Designing an antibody Fv against archaeal TATA-box-binding protein

A phenylalanine on a loop of archaeal TATA-box-binding protein marks today's site, beside strands that mix greasy and polar side chains. Every structure and every effect on binding here comes from a prediction model's assessment of the interface, and none is measured.

The target sequence is: MVEDDDIEIQNVVASATFNQRLPLDRIAIYLENTEYEPEQFPGLVYRLENPKAAALLFGSGKVVCTGTKSPEQAKEATHKIIDELREADVEIDTKPDVTVQNIVASSQLEGTLNQKQ

Our starting Fv is: VH: QVQLQQSGTELMRPGASVKISCKAFGYTFTYYFMNWMKQRPGQGLDWIGYINPDSGGTTNNRKFKGKATLTVDRSSSTAYMELSSLTSEDSAVYYCARADPEDMYLKYWGQGTLVTVSA VL: DIVLTQSPTYLAVSLGQRATISCRASESISDFFGSDLHWYQQKPGQPPKLLIYRVSDLASGIPARFSGSGSRTDFTLTINPVETDDVATYYCQQASISLSTFGSGTKLEIK

Co-folded model of the target and the binder:
Amino acid sequence: MVEDDDIEIQNVVASATFNQRLPLDRIAIYLENTEYEPEQFPGLVYRLENPKAAALLFGSGKVVCTGTKSPEQAKEATHKIIDELREADVEIDTKPDVTVQNIVASSQLEGTLNQKQ
Amino acid sequence: QVQLQQSGTELMRPGASVKISCKAFGYTFTYYFMNWMKQRPGQGLDWIGYINPDSGGTTNNRKFKGKATLTVDRSSSTAYMELSSLTSEDSAVYYCARADPEDMYLKYWGQGTLVTVSA
Amino acid sequence: DIVLTQSPTYLAVSLGQRATISCRASESISDFFGSDLHWYQQKPGQPPKLLIYRVSDLASGIPARFSGSGSRTDFTLTINPVETDDVATYYCQQASISLSTFGSGTKLEIK
């Protein structure tokens, strides 16, 4: 049996929503690795390293986490982002009604399977 | 000023492949998902999928798996769609459109690329 | 997958009257978190143009005679009053991070 490196997770995206508005200006002050330029992009971009991910945070309370390699990492990254937001800002309800909504993953299987390592 | 500029008309034979482009202007290319749509003459819109230019990750409509491949070149702010194994059913206008990052509505569209596949 | 069925397929309306276009979803839009319903106008030879997003929010540059309403499975685009510039085909769209679907389309004509 041959493993195929062409089995790809093409897009892993998770979403969550706080049931409150997010204070993006304050979040940008408290969290490192953020970009917040509301005149150019309505959300705050927050980059995680472990797991590697990009989070898009919106004033509406919506959070989109992209760029992880598996559904498990996407859930992990999403929960980490939620925890860091709760720790970073006194205006975040410490008992949030947060629901992780979606994880989108796809793979394309071809005739040969390869796995690195 | 946000603008999407697509490549020109493609006249193709069955069985060939074609790669069409969508060059983005006036915004940070990596912040917004790029969507692709198909519209056959006189018919409605079919969503093909989107690509996240930051990661290269794609989400494709199951209907187009194996038909359409989405890629980006970040250095030129250009999205690409490759259509493989062309048939007459692939004759259509193809649009790129930039998705709203929160609600995925499509405010900015390319002008469309006509692909004609004839025997 | 969500199917969006528009009615009527063809709509003829006199100038100055109200046009009402329906979009019905096979599943509730509200059951898909992060999902919402949008409306587009398309004229021959042009790409679609965003009219309404999130059911009822008017896109910038769109006249106030366009409005949207609805919830769950039943959504409506209203044009009041209809003008000659409104001759076009109208599409609803369900969009989310996981899936996007367009409605079947409604062609508006002036009678």

HC and LC denote the binder's heavy and light chains, each numbered sequentially. That phenylalanine, target F41, initially meets HC Y31, Y32 and P101. HC D54 forms a salt bridge with target R47, HC T59 hydrogen bonds to target N11, and LC I97 rests on target V13 and V64. Each step builds on the running best and is compared with it.

We begin with HC E102->D / LC G34->A, and predicted affinity is far lower. HC E102 lies against target F58 and K62 and hydrogen bonds to S60, while LC G34 has no stable contact. The model cannot place the variant reliably. Aspartate keeps the charge but may lack the reach.

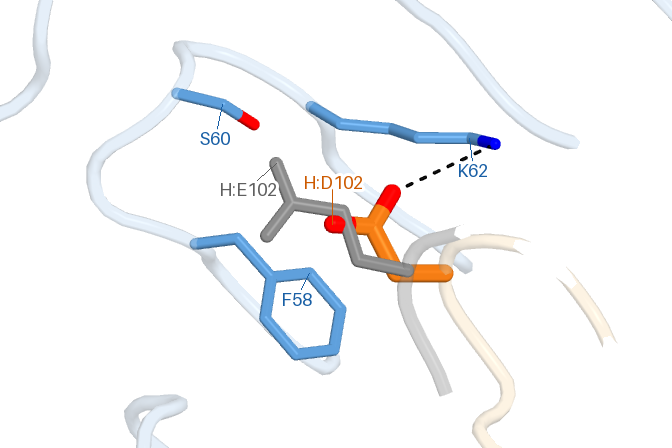
HC E102->D near target F58, S60 and K62, with the old side chain gray, the new one orange and target residues blue. Each close-up shows one of several predicted models, with close polar atoms joined by dashes; the text counts only contacts that most of the models share.

LC I97->Y / S98->T is expected to enhance affinity. The tyrosine keeps isoleucine's contacts with target V13 and V64, while the threonine gives up a marginal touch on target N102 and V104. The pose shifts, and HC Y32 loses its hydrogen bond to the target Q40 backbone. A ring may cover the valines better, though the contacts don't explain the gain. We carry both substitutions forward.

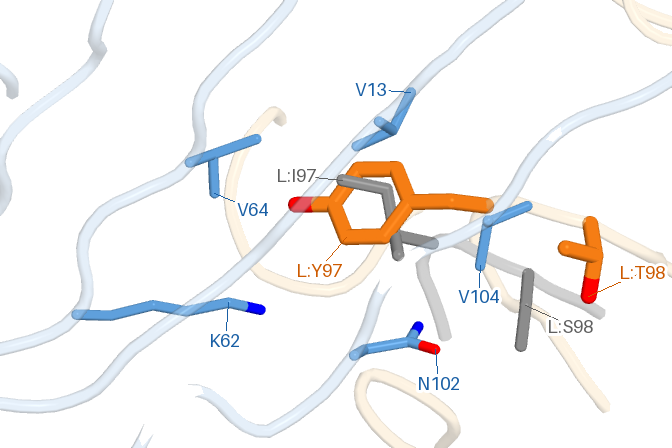
LC I97->Y / S98->T beside target V13, V64, N102 and V104.

With HC S55->R / T59->N / P101->F, binding is much less likely, by the model. Beforehand, HC S55 grazes target G67, HC T59 bonds to target N11, and HC P101 fits against target F41 and F58. No reliable pose emerges. Replacing a compact, rigid proline could disturb CDR-H3, although either accompanying substitution could also be responsible.

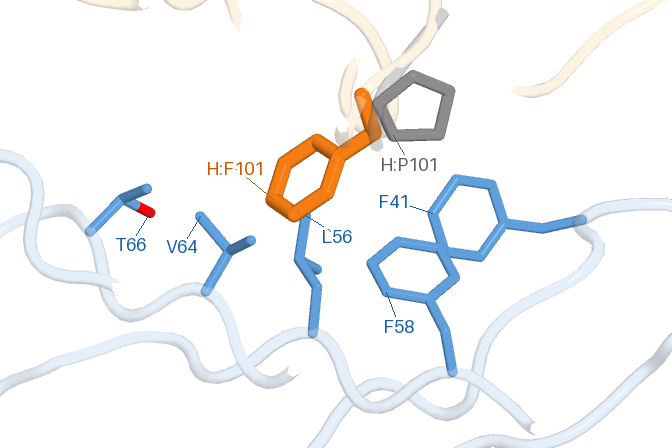
HC P101->F laid onto the earlier pose, near target F41, L56 and F58.

HC S55->L / G57->H / LC F33->N is expected to reduce affinity. The leucine makes fuller contact with target G67, and the histidine turns a light touch on target Q10 and N11 into packing, plus a hydrogen bond to the Q10 backbone. But LC position 33 loses target Q101, and the pose moves. New contacts alone don't guarantee a better prediction.

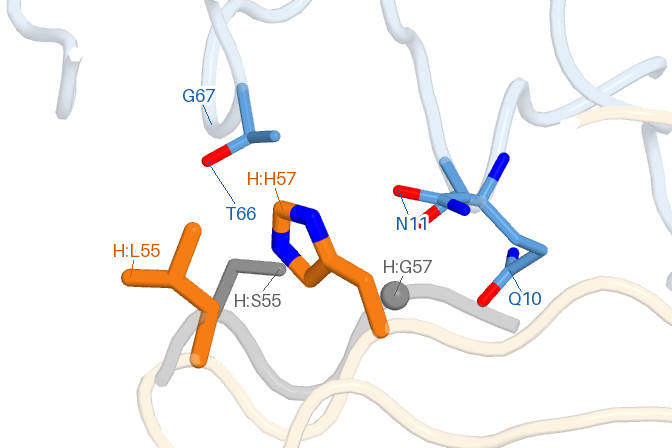
HC G57->H / S55->L beside target Q10, N11 and G67.

For HC Y50->Q / T59->L / P101->V, predicted affinity drops sharply, and the binder's position becomes uncertain. HC Y50 and T59 both hydrogen bond to target N11 in the running best, and leucine's side chain cannot do that. Valine also changes the shape offered to target F41 and F58.

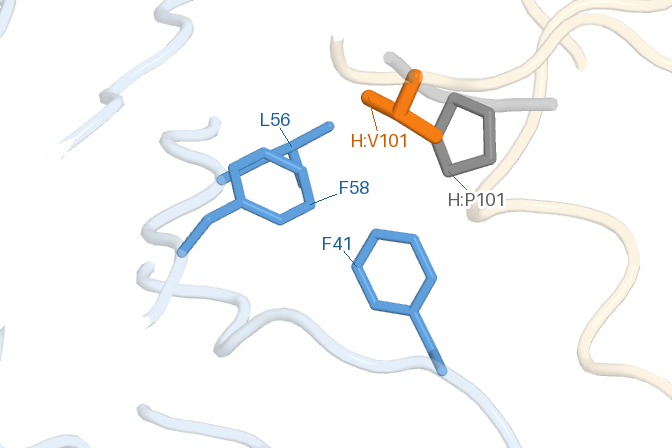
HC P101->V near target F41, L56 and F58.

HC F33->W / LC F33->G / Y97->F leaves predicted affinity about the same. Tryptophan turns a glancing contact with target T66 into packing on T66 and V13, whereas glycine nearly lets go of target Q101. LC F97 still covers target V13 and V64, and HC D103 gains a salt bridge to target K62. Gains and losses may cancel, and the running best stands.

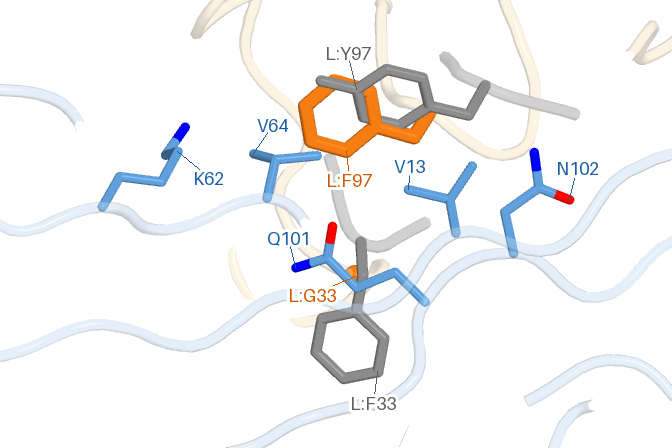
LC Y97->F / F33->G with target V13, V64 and Q101.

HC Y32->D / D54->N makes binding far less likely, by the model, with no dependable pose. One substitution removes a ring from target F41, and the other removes the charge paired with target R47. Asparagine resembles aspartate in shape but cannot form a salt bridge.

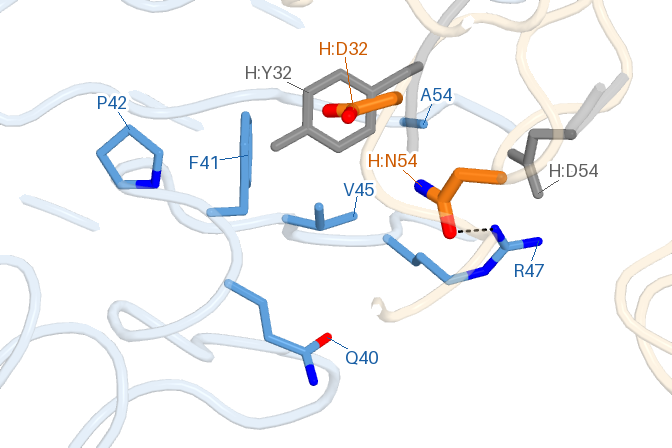
HC D54->N / Y32->D near target F41 and R47.

Predicted affinity is also much lower for HC Y32->H / E102->R / LC F33->P. The original residues contact target F41, the F58, S60 and K62 cluster, and Q101, respectively. The new arrangement is unresolved, but arginine would bring positive charge toward target K62, a plausible source of repulsion.

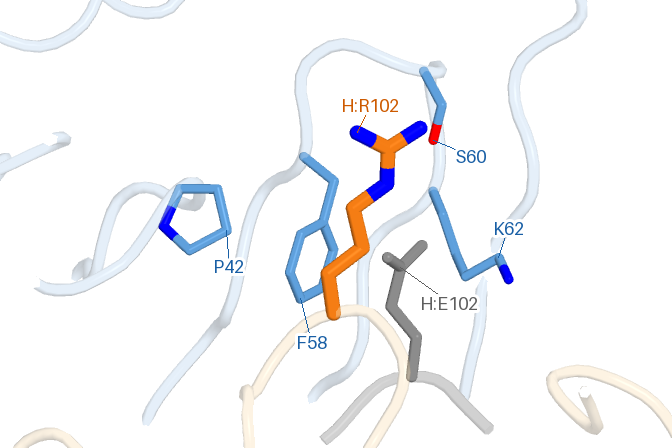
HC E102->R near target F58, S60 and K62.

HC D54->T / LC T98->L is expected to reduce affinity greatly, and the model finds no convincing placement. LC T98 has no steady contact to lose, so the missing charge opposite target R47 is the more obvious suspect, though leucine's bulk could matter too.

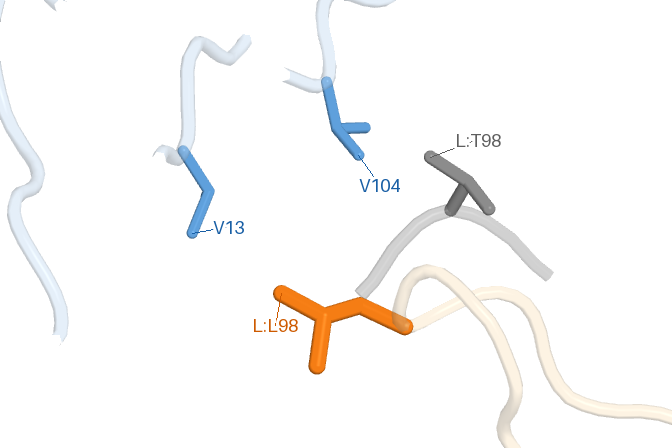
LC T98->L laid onto the earlier pose, near target V13 and V104.

With HC T59->Q / E102->R, predicted affinity falls steeply, again without a trustworthy pose. Glutamine may be too long to reproduce threonine's bond to target N11, and arginine reverses the charge beside target K62.

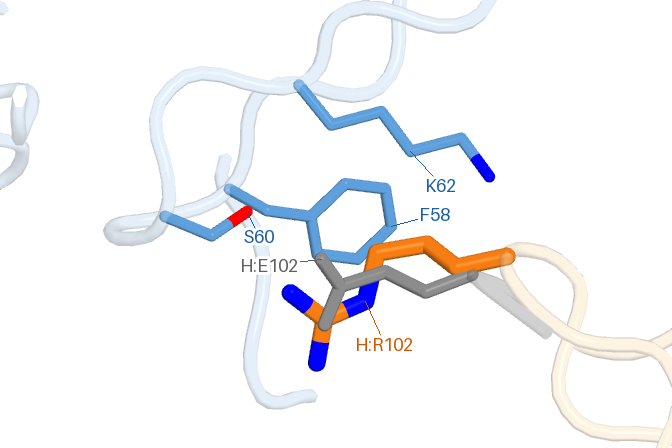
HC E102->R laid onto the earlier pose, near target F58, S60 and K62.

HC Y32->N / D54->A / E102->Q is far less likely to bind, by the model, which cannot settle on a complex. The ring on target F41 goes, along with the acids facing target R47 and K62. Glutamine preserves glutamate's length, so charge may matter, but three simultaneous changes cannot establish that.

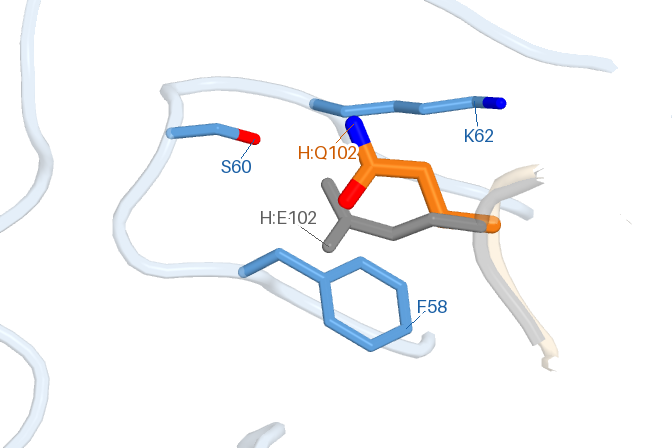
HC E102->Q laid onto the earlier pose, near target F58, S60 and K62.

For HC N52->D / LC D31->S / D36->L, predicted affinity is higher. HC position 52 only brushes target T66 before and after, and neither LC position makes a stable contact. Their contacts don't explain the result, but the pose shifts, so the effect may be indirect. All three substitutions join the running best.

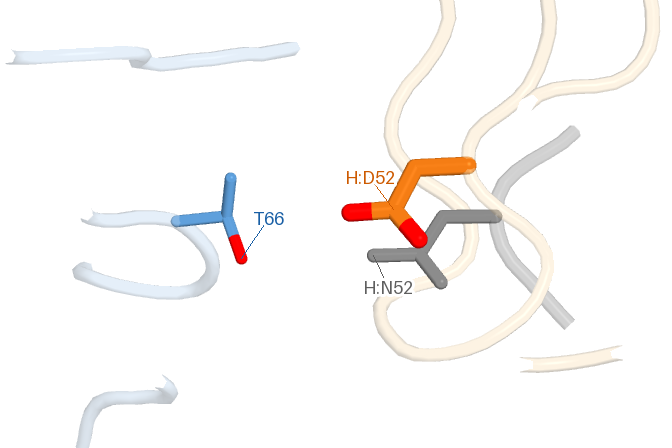
HC N52->D beside target T66.

HC G57->T / E102->Y / LC Y97->S is expected to reduce affinity markedly, leaving no credible pose. By now LC Y97 spans target V13, V64 and Q101, a surface too broad for serine. Tyrosine replaces the acid at target S60 and K62, and threonine adds bulk where glycine skims target Q10 and N11.

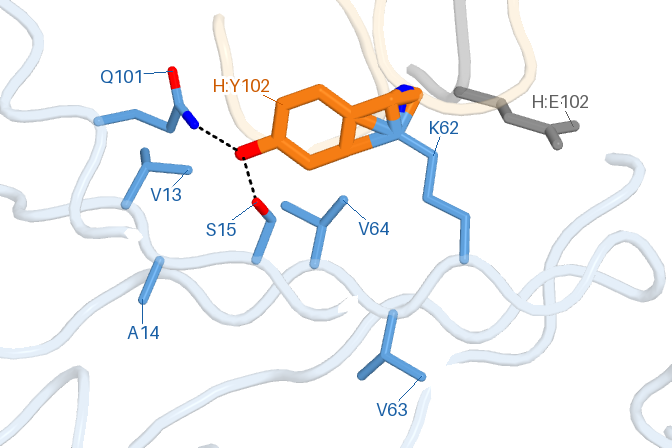
HC E102->Y with target K62, V63 and V64.

HC T28->H / Y50->G / LC Y97->F gives much lower predicted affinity. Histidine gains contact with target Q40, but glycine loses the bond to target N11. LC F97 keeps the two target valines while losing Q101 and a backbone bond to N102. As the pose shifts, HC P101 gains target F58, but HC T58 loses its backbone bond to target Q10 and HC T59 its bonds to target N11 and N102. Since LC F97 appeared in a neutral step earlier, losing HC Y50 seems the likelier cause.

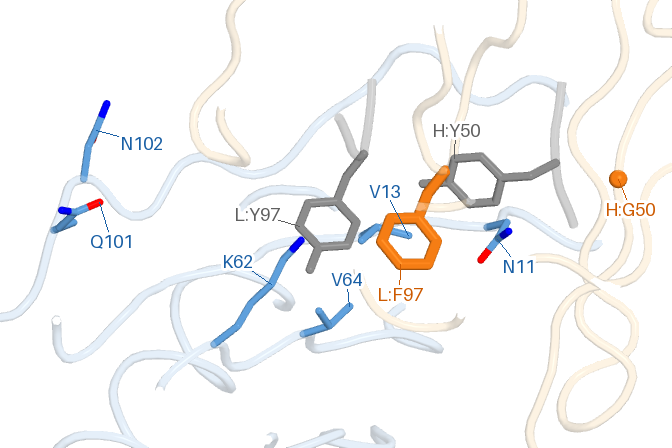
LC Y97->F / HC Y50->G near target N11, V13, V64 and N102.

With HC Y32->H / E102->L / LC G34->K, binding is much less likely, by the model, and the pose is undetermined. Leucine might suit target F58, but its side chain cannot bond to S60. Histidine offers target F41 a smaller, more polar ring, and lysine adds charge at a position with no steady contact.

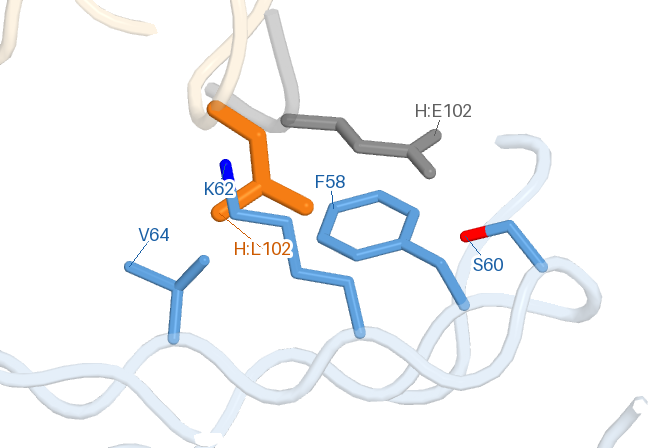
HC E102->L laid onto the earlier pose, near target F58, S60 and K62.

HC F33->W / S55->M / LC T98->S is expected to enhance affinity. Tryptophan again expands from grazing target T66 to covering T66 and V13. Methionine reaches target A53, A54 and G67, where serine only skimmed G67. LC S98 trades hydrogen bonds to target Q101 and N102 for packing on N102. Elsewhere, HC D52 bonds to target T66, HC Y31 reaches target Q40, and packing on target K62 passes from HC E102 to LC Y97. Better filling of nonpolar surface is a reasonable explanation, and we keep all three.

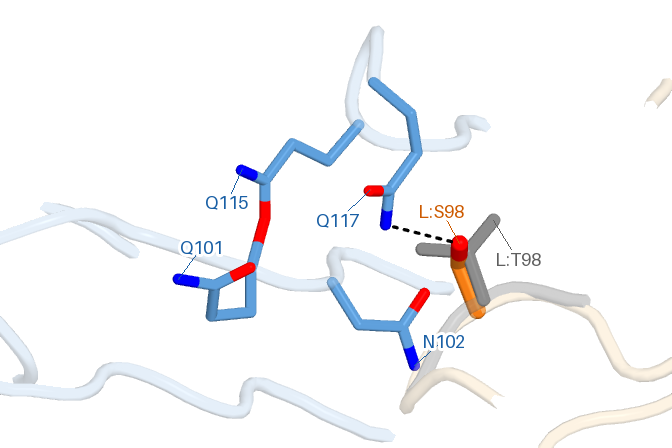
LC T98->S beside target Q101 and N102.

LC F32->G / G34->D leaves predicted affinity essentially unchanged. Glycine gives up the ring's contact with target T17, while aspartate, at a previously idle position, bonds to target S15 and touches Q101. The exchange appears even, so neither is kept.

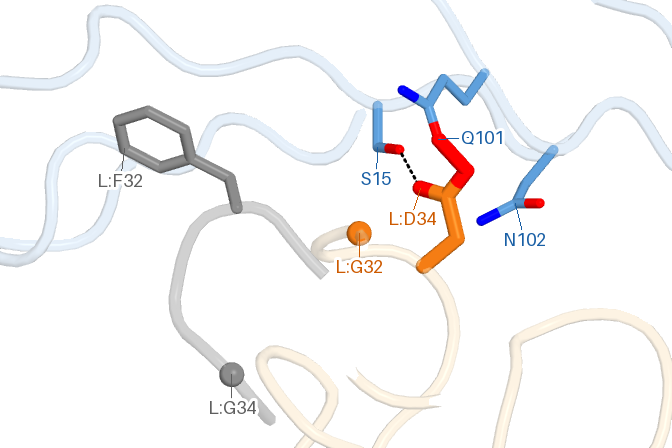
LC F32->G / G34->D near target S15 and Q101, with the old binder laid onto the new pose.

The best design overall therefore carries HC F33->W / N52->D / S55->M and LC D31->S / D36->L / I97->Y, with LC position 98 back at serine. Its modelled interface is confident, and its predicted affinity is far above the start's.

Its sequence is: VH: QVQLQQSGTELMRPGASVKISCKAFGYTFTYYWMNWMKQRPGQGLDWIGYIDPDMGGTTNNRKFKGKATLTVDRSSSTAYMELSSLTSEDSAVYYCARADPEDMYLKYWGQGTLVTVSA VL: DIVLTQSPTYLAVSLGQRATISCRASESISSFFGSLLHWYQQKPGQPPKLLIYRVSDLASGIPARFSGSGSRTDFTLTINPVETDDVATYYCQQASYSLSTFGSGTKLEIK

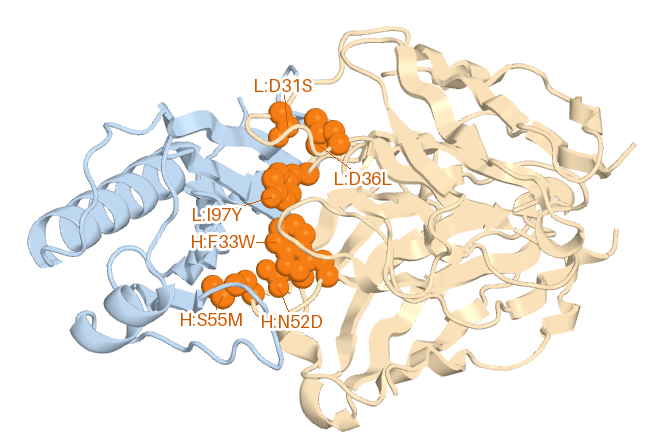
The whole final complex, with the target pale blue, the binder pale orange and side chains that differ from the start as orange spheres.

So what does this target want? Substitutions always came in groups, so each preference is an inference. The predictions favor acids at HC 54, opposite target R47, and at HC 102, where glutamate reaches target F58, S60 and K62. They favor tyrosines at HC 31 and 32 and a compact proline at HC 101 around target F41, with HC Y50 and T59 hydrogen bonding to target N11.

Around that core, they favor large rings at HC 33 and LC 97 over target V13, T66 and V64, a flexible nonpolar side chain at HC 55 against target A53, A54 and G67, and aspartate at HC 52 beside target T66. CDR-L1 appears more forgiving. What to avoid, by these predictions, is shortening, neutralizing or reversing the core acids, giving up the bonds to target N11, or replacing the tyrosine and proline tested against target F41.